# Fitting a minibinder to an HrpB1 family protein

A surface that mixes greasy and charged side chains poses a double problem: a binder must cover the former closely without stranding the latter away from water or a partner. The target here, an HrpB1 family type III secretion system apparatus protein from Burkholderiaceae, presented such a surface to a 72-residue minibinder with two helices. All structures and binding outcomes were computed, not measured.

Target sequence: MEPIQCSNRLLSGLLEVLMYATRSGQFDHAQNMLVAMRALRPNFRELDLVEGWLLVGRNQYADAARILRELCNGQRAESVVPFASAMMALCLNALGDPEWHIYANQVLARDEDPDSVAMVRTLMGVQEEMNAGTLDTSSPAHAAAESVDLSAYHSAHYFTRV

Starting binder: MEEEEERREARRFLISYVVLFRILMSILDVVVDDDESKRRKKKKMKKLFRRVMFQMQFYFFMFKLKKAIKKD

A model of the two together, with the target as the first chain:
């Protein structure tokens, strides 16, 4: 296990290349990086979430949901459960499957990861707006929209550096 | 602690982006008269929004992956 402990720099570097490839739409290269990372650490279950995400990048939401479902039960890696559940909710929402509510509510009820909670609250708010959103223009999100300042556009560049 | 500040800024951006998305969807309802064109543009905006949310979810997960890689 530790005798072939690869350099953490190497794994981190492969992850960065994987992220760059996905932003460039080069999913074959990203998949190759994932294969390499699995070879270097075969028991690193967090990479299963990366695989699900690559499927999302290819718009293969049903395939991604199948992989994510195994991660959501926590048996493989409990540390990824909030992220897997949030991503599952996004995938099922994209598919029009009402089961997305179950996974979203699980993330909120567990309240274990503020990033995943933020994502799920956002998804729920957007979906409510889309279903009958024009009926209630006084929603808190609408009020915040009217006060949004231009610095939000500056923050968009923040994510492209990751 | 720099990573925690970055994640907090990313969460704030997510809120701002969602608000912007809702504004744009409302504008489409008012500005575009043709029902077919309106539906097509809304579908395109939903697709873009979904892509951004998946990228942000993975962005949040990246901080955890980097920590997990170093944890040996």
């Amino acid at each position: 296990m530790e005798p072939i402990q690869c350099s953490n720099r190497l794994l981190s570097g492969l992850l960065e290349v994987l992220m760059y490839a996905t932003r460039s739409g080069q999913f074959d290269h990203a998949q190759n990086m994932l294969v390499a990372m699995r070879a270097l650490r075969p028991n690193f279950r967090e990479l299963d979430l990366v695989e699900g995400w690559l499927l999302v990048g290819r718009n293969q939401y049903a395939d991604a949901a199948r992989i994510l479902r195994e991660l959501c039960n926590g048996q493989r890696a409990e540390s990824v459960v909030p992220f897997a559940s949030a991503m599952m909710a996004l995938c099922l929402n994209a598919l029009g499957d009402p089961e997305w509510h179950i996974y979203a509510n699980q993330v909120l009820a567990r309240d274990e990861d503020p990033d995943s909670v933020a994502m799920v609250r956002t998804l729920m708010g957007v979906q409510e707006e889309m279903n009958a959103g024009t009926l209630d223009t006084s929603s808190p999100a609408h009020a915040a929209a009217e006060s949004v300042d231009l610095s939000a556009y500056h923050s968009a560049h923040y994510f492209t550096r990751v | 602690m720099e990573e925690e500040e970055e994640r907090r800024e990313a969460r704030r951006f997510l809120i701002s982006y969602v608000v912007l998305f809702r504004i744009l969807m409302s504008i489409l309802d008012v500005v575009v008269d043709d029902d077919e064109s309106k539906r097509r543009k809304k579908k395109k905006m939903k697709k873009l929004f979904r892509r951004v949310m998946f990228q942000m979810q993975f962005y949040f997960f990246m901080f955890k992956l980097k920590k997990a890689i170093k944890k040996d």

Substitutions always refer to the binder, and the residues they contact belong to the target.

## Trial 1: K47R/F54W/A68I

In the binder's second helix, Phe54 lay against target Val56, Tyr61, Met87, Leu90 and Cys91, Ala68 touched Phe44, and Lys47 had no lasting contact. The variant was predicted to improve binding greatly and was carried forward. The binder repositioned, with Trp54 against target Thr22, Phe27, Trp53, Val56 and Gly57 and an added hydrogen bond to the Trp53 backbone. Binder Ile68 also reached Glu46, while Arg47 stayed free. The indole's broad face and NH donor plausibly helped, although no substitution was isolated.

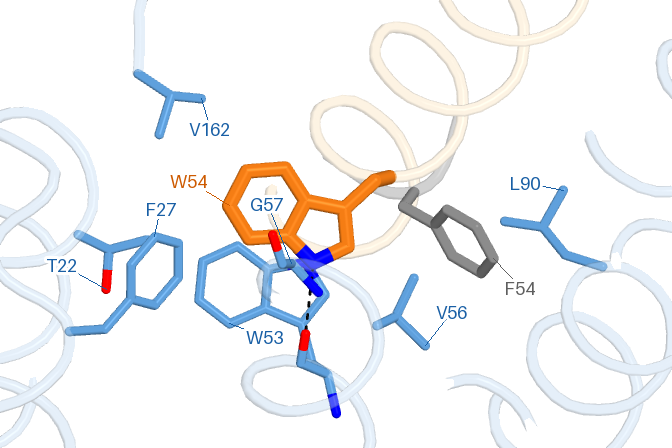
F54W near target Phe27, Trp53 and Val56, with the old side chain gray, the new one orange and target residues blue. In every panel, a dashed line is a polar contact in that particular model; the discussion ignores those that don't recur across predictions.

## Trial 2: M25F/D29N/D33E/K44E

Only binder Met25, in the first helix, had a steady partner, target Met130. This combination was a better predicted binder and became the best design so far. Binder Phe25 kept that partner, Asn29 grazed Gly133, and both new glutamates remained unengaged. An aromatic ring may cover methionine well, but the credit could not be divided.

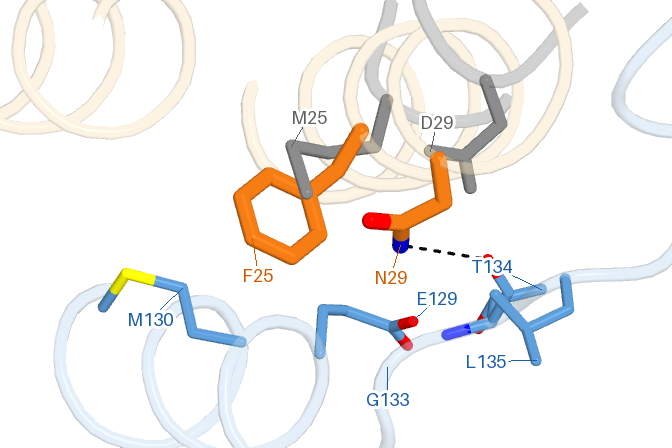
M25F/D29N beside target Glu129, Met130 and Gly133.

## Trial 3: R7I/F49L/Q57I

Binder Arg7 formed a salt bridge with Asp115, Phe49 covered Thr122, Leu123 and Val126, and Gln57 hydrogen-bonded to the Ala86 backbone. Together the substitutions were predicted to impair binding severely. The pose moved, both polar interactions vanished, and binder Leu49 fell short of Leu123. Aliphatic side chains cannot supply charge pairs or hydrogen bonds, which may explain part of the loss.

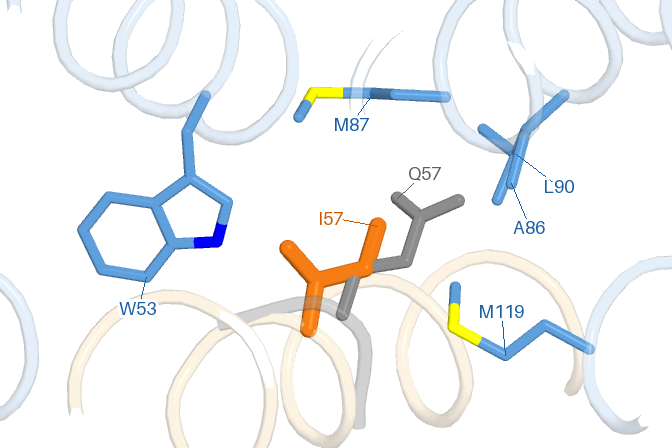
Q57I among target Ala86, Met87 and Met119.

## Trial 4: L14V/F58L/I69L

Binder Leu14 touched Ala118, Met119 and Thr122; Phe58 touched Met19 and Trp53; and Ile69 met Asn8, Leu11, Ser12 and Phe44. A far weaker binder was expected, and no reliable arrangement of the complex emerged. Shrinking or reshaping these separate hydrophobic contacts together may have spoiled the fit.

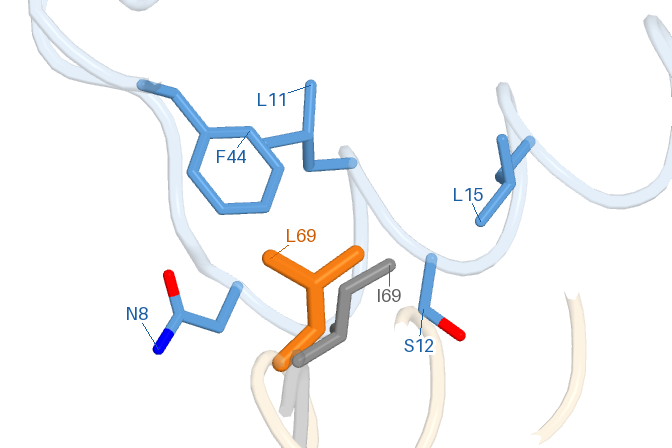
I69L near target Asn8, Leu11 and Phe44.

## Trial 5: R7S

This substitution replaced the binder arginine paired with target Asp115. The result was a poorer predicted binder. Serine hydrogen-bonded to Asp115, but the pose shifted, suggesting that a short neutral group was an incomplete replacement here.

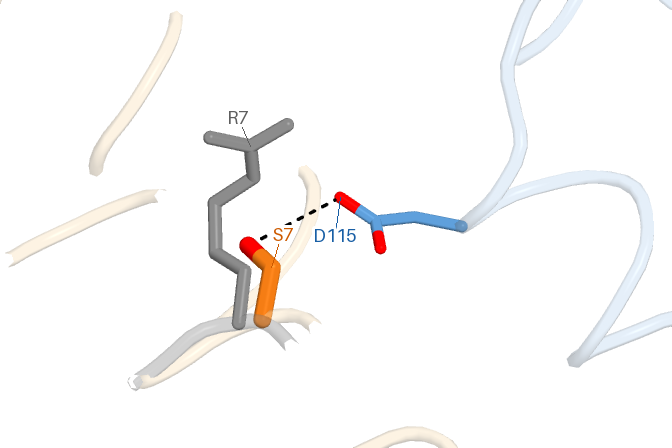
R7S beside target Asp115.

## Trial 6: F61I

Binder Phe61 rested on target Leu49 and Val50. Isoleucine was predicted to improve binding and was retained. It nestled instead among target Met19, Trp53, Phe83 and Met87, while binder Trp54 gained Arg23. The compact, branched side chain probably fitted this hydrophobic cluster better than a flat ring.

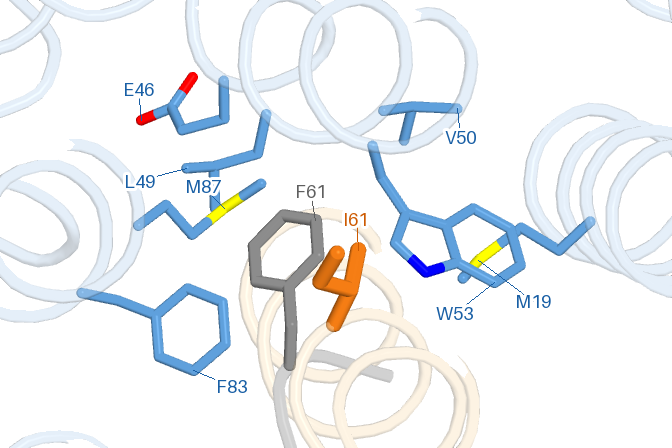
F61I among target Met19, Leu49, Trp53, Phe83 and Met87.

## Trial 7: V18L/N29L

Along the binder's first helix, Val18 touched Thr122 and Gly125, and Asn29 brushed Gly133. The pair was expected to give a stronger binder and joined the best design so far. Binder Leu18 extended to Val126, Leu29 settled on Gly133, and Lys46 gained hydrogen bonds to Asn93 and Gln127. Glycines leave shallow hollows in a helix, which the leucines plausibly filled.

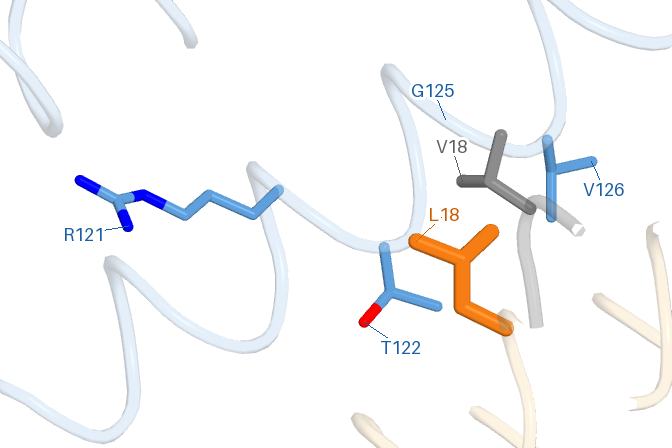
V18L against target Thr122, Gly125 and Val126.

## Trial 8: V31Y/Q55D/F58Y

Binder Val31 had no steady partner, Gln55 skimmed Arg23, and Phe58 contacted Met19, Tyr20, Arg23 and Trp53. Binding was predicted to be greatly impaired. Binder Tyr58 lost Tyr20, Asp55 still skimmed Arg23, and Tyr31 remained unengaged. The pose changed and the binder's Arg7 salt bridge broke, for reasons the local contacts did not reveal.

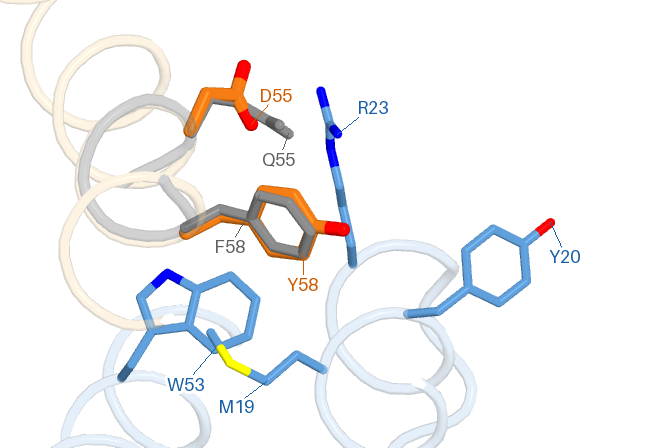
Q55D/F58Y near target Met19, Tyr20, Arg23 and Trp53.

## Trial 9: R7S

Binder Arg7, now both lying against Asp115 and paired with its charge, was replaced again. In this background the variant was a much poorer predicted binder. Serine found no partner, and in the altered pose binder Arg11 left Pro114 and Ala118. Arg7 may have helped to position this end of the helix.

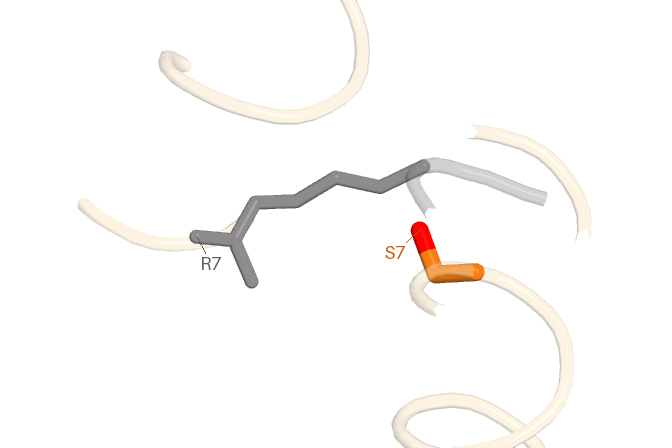
R7S, with the old binder laid onto the new pose and no target residue close enough to draw.

## Trial 10: R7S/W54Y

Here the Asp115 partner was replaced along with binder Trp54, which spanned target Thr22, Arg23, Phe27, Trp53, Val56 and Gly57. The variant was expected to be a far weaker binder. Ser7 was again detached, and Tyr54 kept the hydrogen bonds to Trp53 but lost Thr22, Arg23 and Phe27. Since R7S alone had fared similarly, the cost of the smaller ring was uncertain.

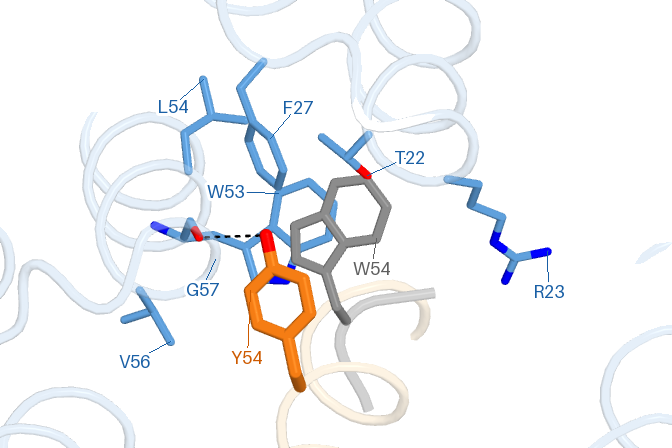
W54Y near target Thr22, Phe27 and Trp53.

## Trial 11: R11M/F49A/M62F/D72S

Binder Arg11 paired with Asp115, Phe49 covered Leu90, Thr122, Leu123 and Val126, Met62 touched Leu15, Glu16 and Met19, and terminal Asp72 made a backbone hydrogen bond with Asn8. These substitutions were predicted to impair binding sharply. In a displaced pose, binder Met11 and Ser72 made only glancing contacts, Ala49 retained only Val126, and Phe62 lost Leu15. Lost charge pairing and thinner packing probably both mattered.

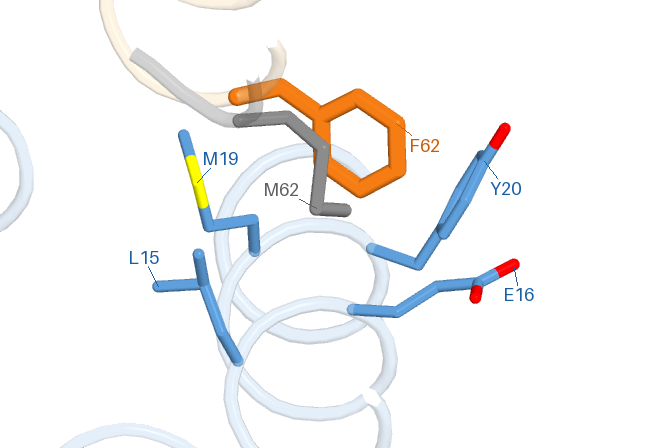
M62F near target Leu15, Glu16 and Met19.

## Trial 12: R50F/F58Y

Binder Arg50 lay on Tyr61 and Ala94, and Phe58 on the patch around Met19 and Trp53. A poorer predicted binder resulted. Binder Phe50 exchanged Tyr61 for Leu90 and Leu123, Tyr58 lost Tyr20, and Leu14 parted from Ala118 and Met119. The new hydrophobic contacts may have come at the expense of first-helix packing.

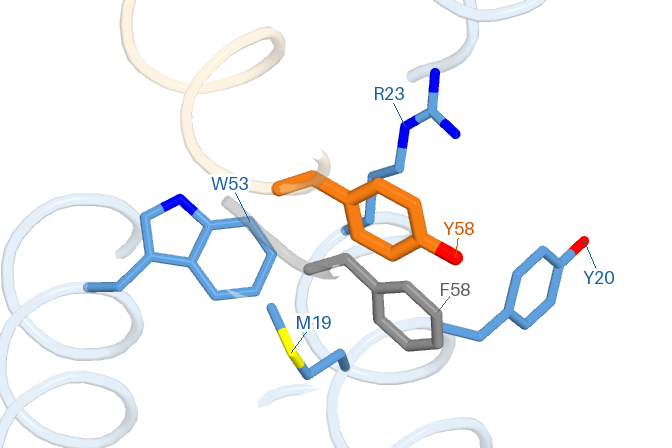
F58Y near target Met19, Arg23 and Trp53.

## Trial 13: Q55D/F58Y

Binder Gln55 and Phe58 both bordered target Arg23, the former only lightly. Predicted binding was essentially unchanged, and the best design so far stood. Asp55 formed no salt bridge, while Tyr58 kept Met19, Arg23 and Trp53. The contrast with trial 8 implicated V31Y in that combination, although position 31 had no steady target contact.

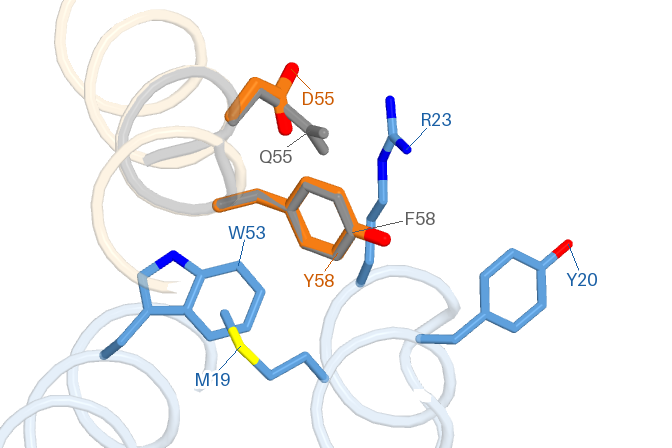
Q55D/F58Y beside target Tyr20, Arg23 and Trp53.

## Trial 14: R7S/F58Y

This variant altered the binder's contact with Asp115 and its ring beside Tyr20. It was expected to bind about as well as the best design so far and was not adopted. Binder Ser7 hydrogen-bonded to Asp115, and Tyr58 kept all the phenylalanine's partners. The arginine was evidently dispensable when the pose held, but the contacts did not explain why it held here.

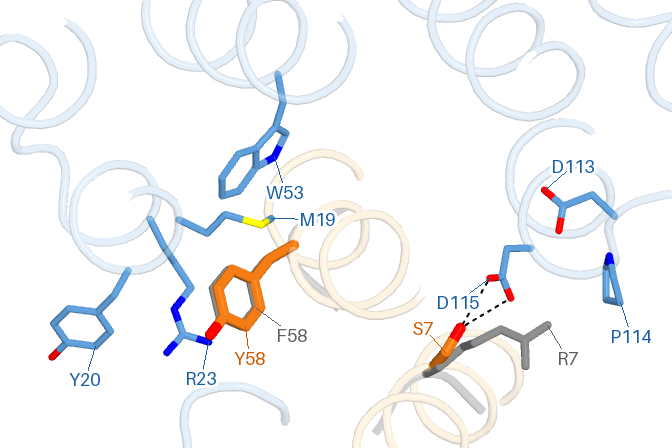
R7S/F58Y with target Asp115, Tyr20 and Trp53.

## Trial 15: S26V/F58A/M62H/D72E

Binder Ser26 grazed Glu129, Tyr153 and His157, Phe58 and Met62 shared Met19, and Asp72 met Asn8. The set was predicted to impair binding. The pose shifted, and binder Ala58 retained only Trp53. Binder His62 kept the methionine's partners, Val26 brushed Glu129, and Glu72 paired with Arg41. The new salt bridge may have been too little to offset the missing ring.

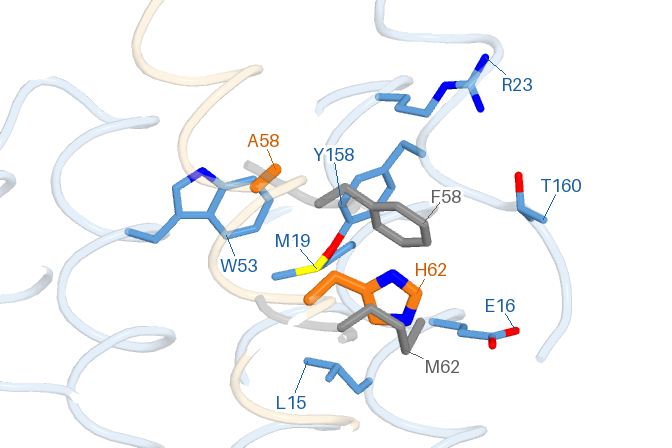
F58A/M62H near target Leu15, Met19 and Trp53.

## Trial 16: Q55D

Binder Gln55 made only slight contact with target Arg23. Replacing it left predicted binding about the same, and the glutamine was kept. Aspartate found no steady partner, suggesting that a nearby opposite charge offers little without suitable geometry.

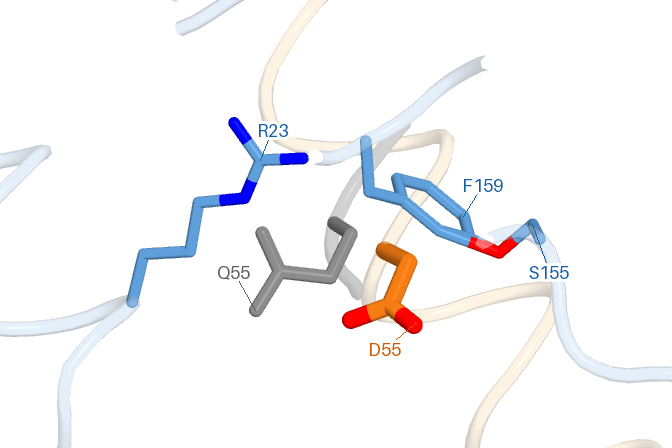
Q55D near target Arg23.

## Trial 17: S26A/F49A/M53A

Binder Ser26 was peripheral, whereas Phe49 and Met53 jointly covered Leu90, Met119, Thr122, Leu123 and Val126. The alanine variant was expected to be a weaker binder. Of these contacts only that of binder Ala49 with Val126 survived, so the methyl groups probably left the hydrophobic surface poorly covered.

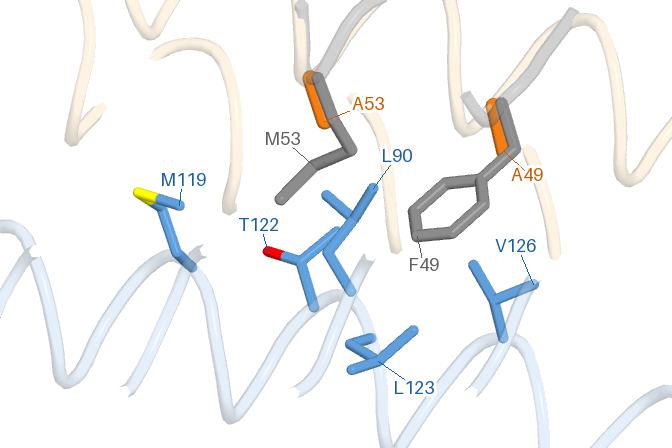
F49A/M53A near target Leu90, Met119, Leu123 and Val126.

## What the target wants from a binder

The best design overall came from trial 7 and accumulated the substitutions of trials 1, 2, 6 and 7. It was a far better predicted binder than the start, with a confidently modelled interface.

Final binder: MEEEEERREARRFLISYLVLFRILFSILLVVVEDDESKRRKKKEMKRLFRRVMWQMQFYFIMFKLKKIIKKD

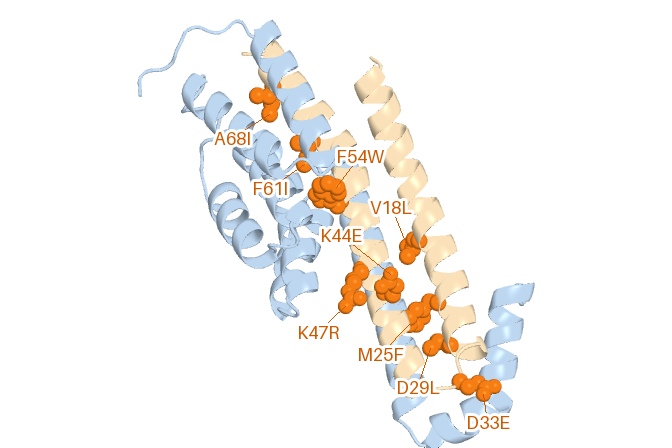
The final complex, with the target pale blue, the binder pale orange and side chains differing from the start as orange spheres.

The predictions favored a closely fitted hydrophobic core on the binder's second helix: tryptophan at 54 near target Phe27 and Trp53, an aromatic ring at 58 over Met19, compact isoleucine at 61 beside Phe83 and Met87, and bulky Phe49 and Met53 over Leu90 and Thr122. On the first helix, they favored leucines at 14, 18 and 29 and phenylalanine at 25, following the target from Ala118 to Gly133. Of these preferences, only isoleucine at 61 was tested alone.

At the edge, the predictions favored binder arginines at 7 and 11 facing target Asp115, although serine at 7 was tolerated alongside Tyr58. They disfavored combinations that trimmed large core side chains or swapped polar interface residues for hydrophobic ones, and they gave no reward for an acid at 55 that failed to reach a partner.